# Interface swaps in an antibody Fv against an Asp23/Gls24 family protein

The target is an Asp23/Gls24 family envelope stress response protein from Bacillota.

Target sequence (residues cited without a prefix): MADYIYIKNYSRSGEIGISRRVFEQIVSDAVSRVSGASISPTTAKKMPFNLNSPIKIFFRIDGSVEIKISIILKKGVNSDKVCLAIQEEVARSITAYTESVPFQIELKVASFA

Starting Fv (heavy chain H: and light chain L:, each numbered sequentially): VH: QVQLVQSGAEVKKPGSSVKVSCKASGGTFRLSIISWVRQAPGQGLEWMGWIFHFVRKANYAQKFQGRVIITADESSNTAYMELNSLKSEDTAVYYCAKSKDENTRYKFTFGEISLEIWGQGTMVTVSS VL: DIVLTQTPLSLPVSLGDQASISCRSSQSLLGSNGTSQLHWYLQKPGQSPKLLIYKASNRASGVPDRFSGSGSGTDFTLKISRVEAEDLGVYFCSQSLYTRHITFGAGTKLELK

This is the structural model for those sequences.
């Protein structure tokens, strides 16, 4: 399991490494911009590879990024609308930073608050 | 199932512009890439560009850069392709096509631009 | 631009024959995710193109298992194990490497002898 994913700099030179922590921050910031939801807190003991983190980032061997997000929805919100807004904001943010890196977003609603 | 319904055939004079619409029904295209592809009579397929509206990104084939504008209106589930300064060689059937979409409210995938759903095509004839 | 060269340009067959169509790319179609971004379409007369195979070897929904795709990198093959009348038309390969520019091969016309 890599700590970085590398993308080509198509302008002329080199590759840019993007760390798992940077992806986590991009995702966290994006979710925070969507009203009606928040990132689920973790209460479990530490596990390797951020397995009990509310934001899980996996750099797949095929060069894609798998992103799993555990969220809490406010009571009374339209869950479909809020979940779609989260996906939109996260996808927009990742595309702005990575341009062409393939990714998959999976949302889990952990609870309502 | 999502269907793409395009605007009707058009006859245009050289030097004018055409704007073809592509409306998604039975679903939404907001999380999908919409491509425009044309086919001149008796010829192969030619990609013109795509739009991914919800990330505010469009990309055009070099041949059409400066003459084509691809836009989308999410509220109406409609994409548009405008081709300016028409010439007789622009006579073709213009297709819109939607990328493969397995997205749900819980799962979204980006990075696949296989053109799964195609519109019926719009014939544009450019003649004097 | 990535050039796709299809061979043959015309493929006369009898019903029940096995058919094989080649697509060669001017550069590797392996993306940063490790999959080949090569797709196959069939256009029947008077119809819009239809997706048959995506990412070199994956059959699209509703596509019969007599269609198979193979290859990686620069050389790709579409096979039809037993040609039926509904399979007649023009086959196009297409590439979408790096989600930037899409190109098509010139097409292969599958037609009766």
């Amino acid at each position: 399991m890599a700590d970085y994913i590398y993308i080509k700099n198509y302008s002329r030179s080199g590759e840019i490494g993007i760390s798992r922590r940077v992806f986590e921050q991009i995702v966290s910031d994006a979710v925070s911009r969507v009203s009606g939801a928040s990132i689920s807190p973790t209460t479990a003991k530490k596990m390797p590879f951020n397995l009990n983190s509310p934001i899980k980032i996996f750099f797949r061997i095929d060069g894609s990024v798998e992103i799993k997000i555990s969220i809490i929805l406010k009571k009374g919100v339209n869950s479909d609308k809020v979940c779609l807004a989260i996906q939109e904001e996260v996808a927009r943010s990742i595309t702005a930073y990575t341009e062409s890196v393939p990714f998959q977003i999976e949302l889990k609603v952990a609870s309502f608050a | 199932q999502v269907q793409l319904v395009q605007s009707g055939a058009e006859v245009k004079k050289p030097g004018s512009s055409v704007k073809v619409s592509c409306k998604a029904s039975g679903g939404t295209f907001r999380l999908s890439i919409i491509s425009w592809v044309r086919q001149a009579p008796g010829q192969g397929l030619e990609w013109m560009g795509w739009i991914f509206h919800f990330v505010r990104k469009a990309n055009y084939a070099q041949k059409f850069q400066g003459r084509v504008i691809i836009t989308a209106d999410e509220s109406s589930n409609t994409a548009y392709m405008e081709l300016n300064s028409l010439k007789s060689e622009d006579t073709a059937v213009y297709y819109c096509a939607k990328s493969k979409d397995e997205n749900t409210r819980y799962k979204f995938t980006f990075g696949e631009i296989s053109l799964e759903i195609w519109g019926q095509g719009t014939m544009v004839t450019v003649s004097s | 631009d990535i050039v796709l060269t299809q061979t043959p340009l015309s493929l006369p067959v009898s019903l029940g024959d096995q058919a094989s169509i080649s697509c060669r790319s001017s550069q590797s179609l392996l993306g940063s995710n490790g999959t080949s971004q090569l797709h196959w379409y069939l256009q029947k007369p008077g119809q819009s193109p239809k997706l048959l195979i995506y990412k070199a070897s994956n059959r699209a929904s509703g596509v019969p298992d007599r269609f198979s795709g193979s290859g990686s990198g620069t050389d790709f093959t579409l096979k039809i194990s037993r040609v039926e009348a509904e399979d007649l038309g023009v086959y196009f390969c297409s590439q979408s490497l790096y989600t930037r520019h899409i190109t098509f091969g010139a097409g292969t016309k599958l037609e009766l002898k």

All structures and effects on binding are computed, not measured, and reflect how a structure prediction model judges each interface.

## Step 1: H:V55F, H:F108N and H:G111A

Together, H:V55F, H:F108N and H:G111A rank far below the starting design, which remains the incumbent. Originally, H:V55 rests on helix residues R92 and T95, H:F108 lies against Q87, A91, F103 and I105, and H:G111 grazes P102. The variant cannot be placed reliably on the target, and no single swap can be blamed.

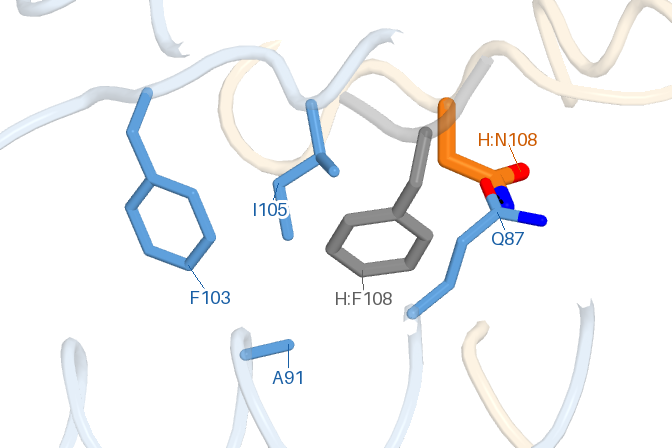
H:F108N near Q87, A91, F103 and I105, with the old side chain gray, the new one orange and target residues blue. Throughout, dashed lines are the polar contacts of just the one model drawn; the description keeps to bonds found in a majority of the models.

## Step 2: H:F108L

With H:F108L, the Fv is expected to be a stronger binder and becomes the incumbent. This CDR-H3 position keeps its backbone hydrogen bond to strand residue I105 but gives up the ring's packing. Elsewhere, H:R105 gains contact with C83 and L:R100 with S100, while H:T104 loses its hydrogen bond to Q87. A smaller side chain may let the surrounding loops settle better.

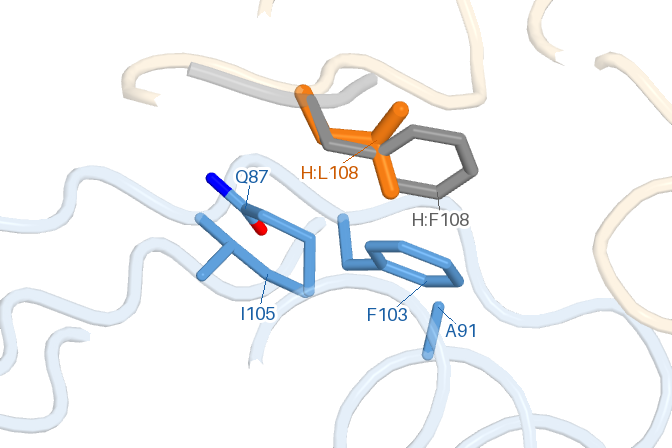
H:F108L with Q87, A91, F103 and I105.

## Step 3: H:K57R

The CDR-H2 swap H:K57R leaves the ranking essentially unchanged and is not kept. Lysine touches E99, whereas arginine leans on T95 and hydrogen-bonds to its backbone. L:R100 also leaves S100, so gains and losses may cancel.

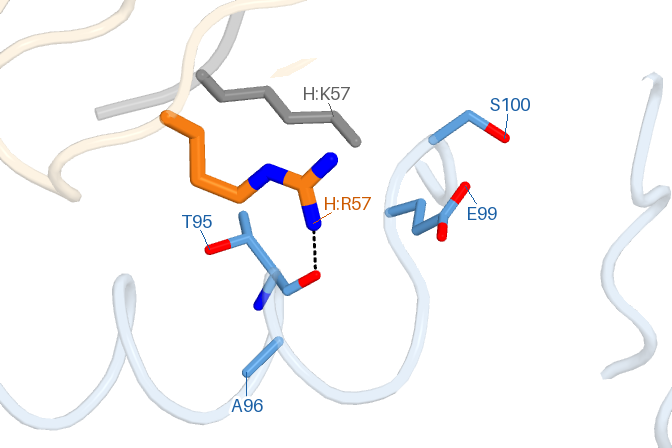
H:K57R beside T95, A96, E99 and S100.

## Step 4: H:T109V

H:T109V ranks about level with the incumbent, which stays. Threonine at this CDR-H3 position only brushes F103 and Q104. Valine sits more firmly against Q104, but the added contact brings no evident benefit.

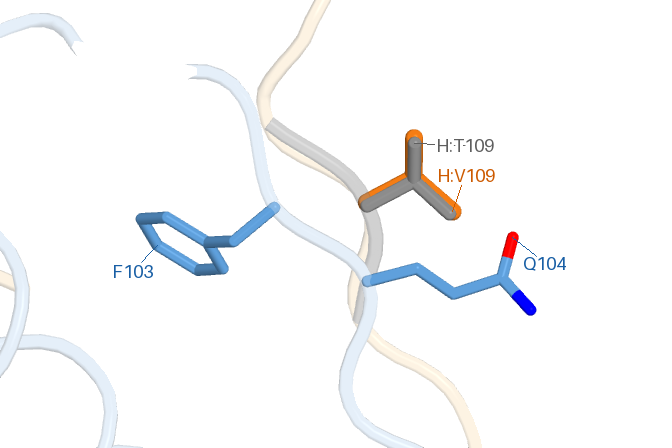
H:T109V next to F103 and Q104.

## Step 5: H:K107F

The calculation disfavors H:K107F, and lysine is retained in CDR-H3. Phenylalanine keeps the contact with Q104 and reaches E106, while H:L108 adds packing against I105. Despite this wider contact, the polar, acidic face of the strand probably suits a flexible cation better than a nonpolar ring.

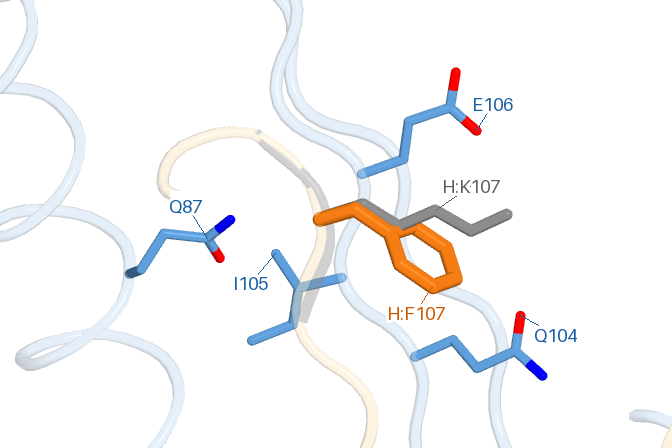
H:K107F with Q87, Q104, I105 and E106.

## Step 6: H:F110V

H:F110V is expected to give a much weaker binder and is discarded. Valine preserves this CDR-H3 residue's packing and backbone hydrogen bond with F103 but no longer reaches loop residue S100. Contacts also shift elsewhere, though the shorter reach is a plausible cause.

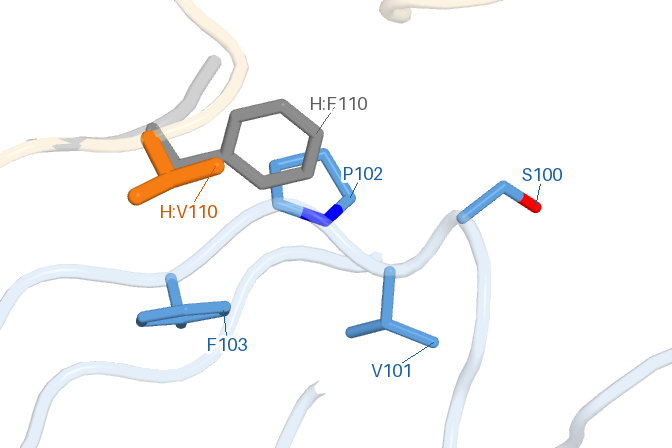
H:F110V against S100, V101, P102 and F103.

## Step 7: H:R105D

The charge reversal H:R105D ranks lower, so the incumbent stands. The CDR-H3 arginine lies along helix residues D80, C83 and L84 and forms a salt bridge with D80. Aspartate loses C83 and L84 and puts a negative charge beside D80. New hydrogen bonds from neighboring binder residues to D80 and Q87 apparently fail to compensate.

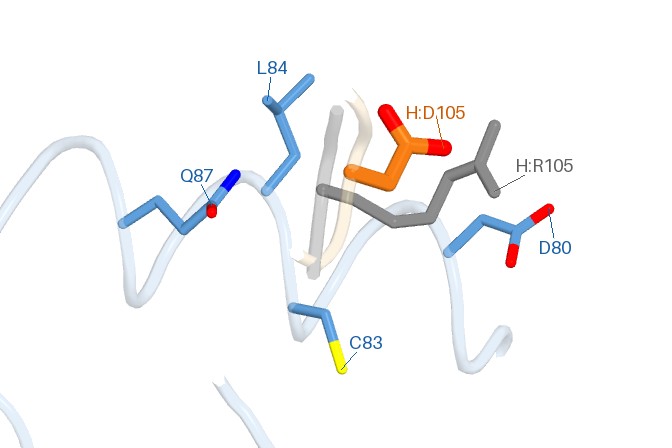
H:R105D alongside D80, C83, L84 and Q87.

## Step 8: H:K57Y, H:T104S and H:L108V

The combination of H:K57Y, H:T104S and H:L108V is favored by the calculation, and all three carry forward. H:Y57 rests on T95, whereas lysine met E99. H:V108 retains the backbone bond to I105 and adds contact with Q87, which H:S104, like threonine, only skims. The new packing by tyrosine or valine may help, but their contributions cannot be separated.

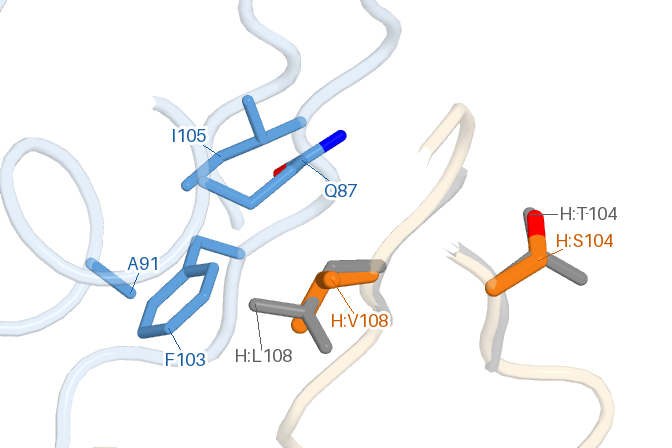
H:L108V and H:T104S with Q87, A91, F103 and I105.

## Step 9: H:S104T, H:F110W and H:G111R

A variant bearing H:S104T, H:F110W and H:G111R ranks lower and is set aside. H:T104 stays marginal to Q87, and tryptophan reproduces phenylalanine's contacts with S100 and F103. Where glycine hardly met P102, H:R111 presses against R60, P102 and Q104. Repulsion from R60 or lost glycine flexibility could be responsible, although no swap is isolated.

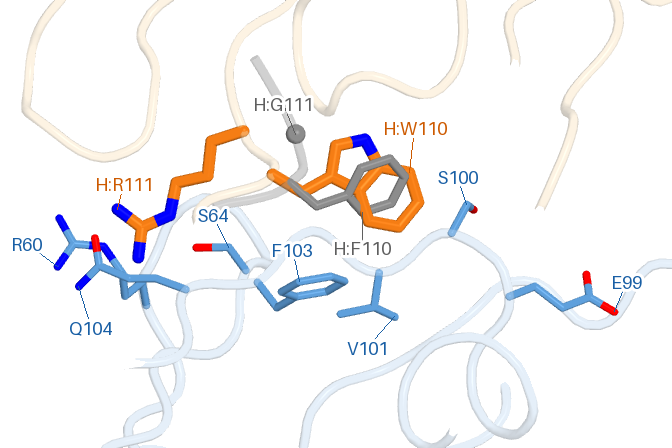
H:F110W and H:G111R amid target residues including R60, S100, F103 and Q104.

## Step 10: H:S104H

H:S104H ranks higher and gives the new incumbent. Histidine, like serine at this CDR-H3 position, makes only glancing contact with Q87, so the contacts do not explain the gain.

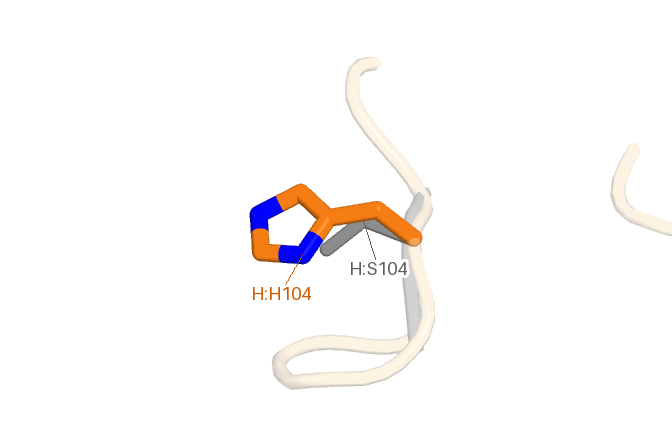
H:S104H, with no target residue near enough to draw.

## Step 11: H:R56D

The calculation strongly disfavors H:R56D, which is dropped. The CDR-H2 arginine lies against R92 despite their like charges. Aspartate might seem the natural partner, yet it finds no stable target contact. Arginine's length and broad guanidinium group may matter more here than charge complementarity.

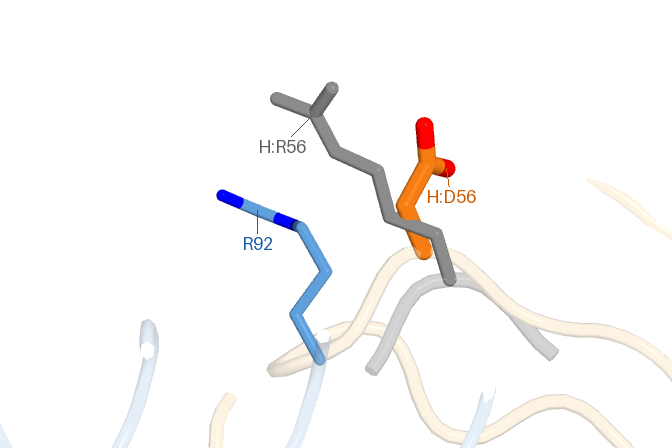
H:R56D near R92.

## Step 12: H:V55L

A much weaker binder is expected from H:V55L, so valine stays in CDR-H2. It fits against A91, R92 and T95, while leucine trades T95 for E88. H:F54 also loses A91, H:R56 loses R92, and H:Y106 loses its hydrogen bond to Q87. The larger side chain seems to push its neighbors off the helix.

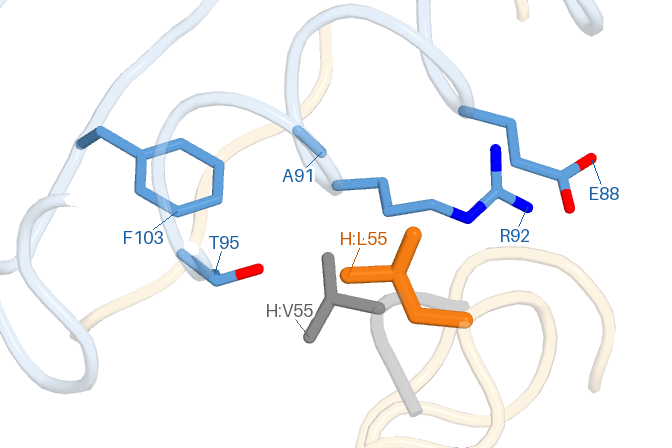
H:V55L among E88, A91, R92, T95 and F103.

## Step 13: H:R105P

H:R105P ranks far lower and is not adopted. Proline maintains contact with D80, C83 and L84 and the backbone hydrogen bond to Q87, but cannot form the salt bridge. Light-chain contacts also rearrange, with L:S32 losing packing against D62 and L:R100 against Y10. The missing charge probably contributes, perhaps compounded by proline's rigidity.

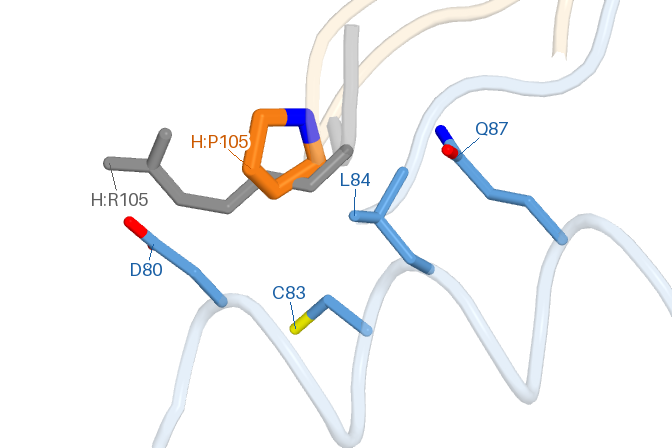
H:R105P beside D80, C83, L84 and Q87.

## Step 14: H:F54N, H:R105I and H:Y106V

Introduced together, H:F54N, H:R105I and H:Y106V are heavily disfavored by the calculation, and the incumbent holds. Beforehand, H:F54 covers Q87, E88 and A91, H:R105 pairs with D80, and H:Y106 touches C83 while bonding to the L107 backbone. The variant has no dependable predicted placement. Removing both rings and the charge may strip away too much, but the individual costs are unknown.

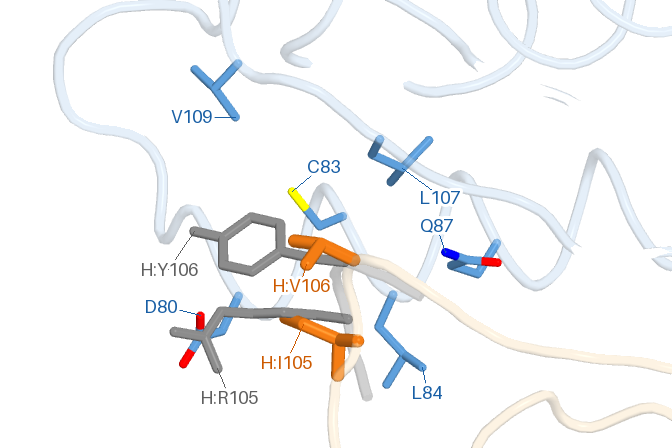
H:R105I and H:Y106V with D80, C83, L84, Q87, L107 and V109.

## The design with H:K57Y, H:T104H and H:F108V

The best design overall comes from step 10. It ranks far above the start, and its interface is confidently predicted.

Final sequence: VH: QVQLVQSGAEVKKPGSSVKVSCKASGGTFRLSIISWVRQAPGQGLEWMGWIFHFVRYANYAQKFQGRVIITADESSNTAYMELNSLKSEDTAVYYCAKSKDENHRYKVTFGEISLEIWGQGTMVTVSS VL: DIVLTQTPLSLPVSLGDQASISCRSSQSLLGSNGTSQLHWYLQKPGQSPKLLIYKASNRASGVPDRFSGSGSGTDFTLKISRVEAEDLGVYFCSQSLYTRHITFGAGTKLELK

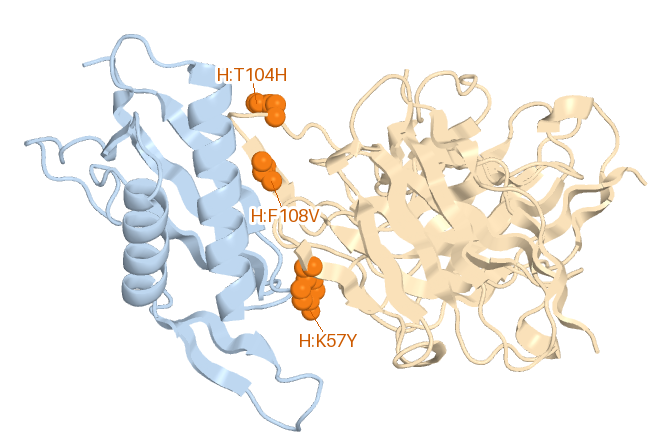
The whole final complex, with the target pale blue, the binder pale orange and side chains that differ from the start as orange spheres.

## What this target wants from a binder

The predictions favor a CDR-H3 that pairs with the target strand, through backbone hydrogen bonds from H:Y106, H:V108 and H:F110 to L107, I105 and F103, respectively. They prefer arginine at H:105 for D80, lysine over phenylalanine at H:107, a compact aliphatic residue at H:108 and a ring that reaches S100 at H:110. Histidine outranks serine at H:104 for unclear reasons.

Along the helix, the favored design uses aromatic H:F54 and H:Y57, small H:V55 and long H:R56, with H:R30 salt-bridged to E88 and H:L31 against L84. In the light chain, L:S32 meets R60 and D62, and L:R100 meets Y10 and S100. These CDR-H1 and light-chain positions remain untested.

The calculations argue against enlarging H:55, shrinking H:110, removing the charge at H:105 or placing aspartate at H:56. Neither added contact nor a nominally complementary charge guarantees a higher rank.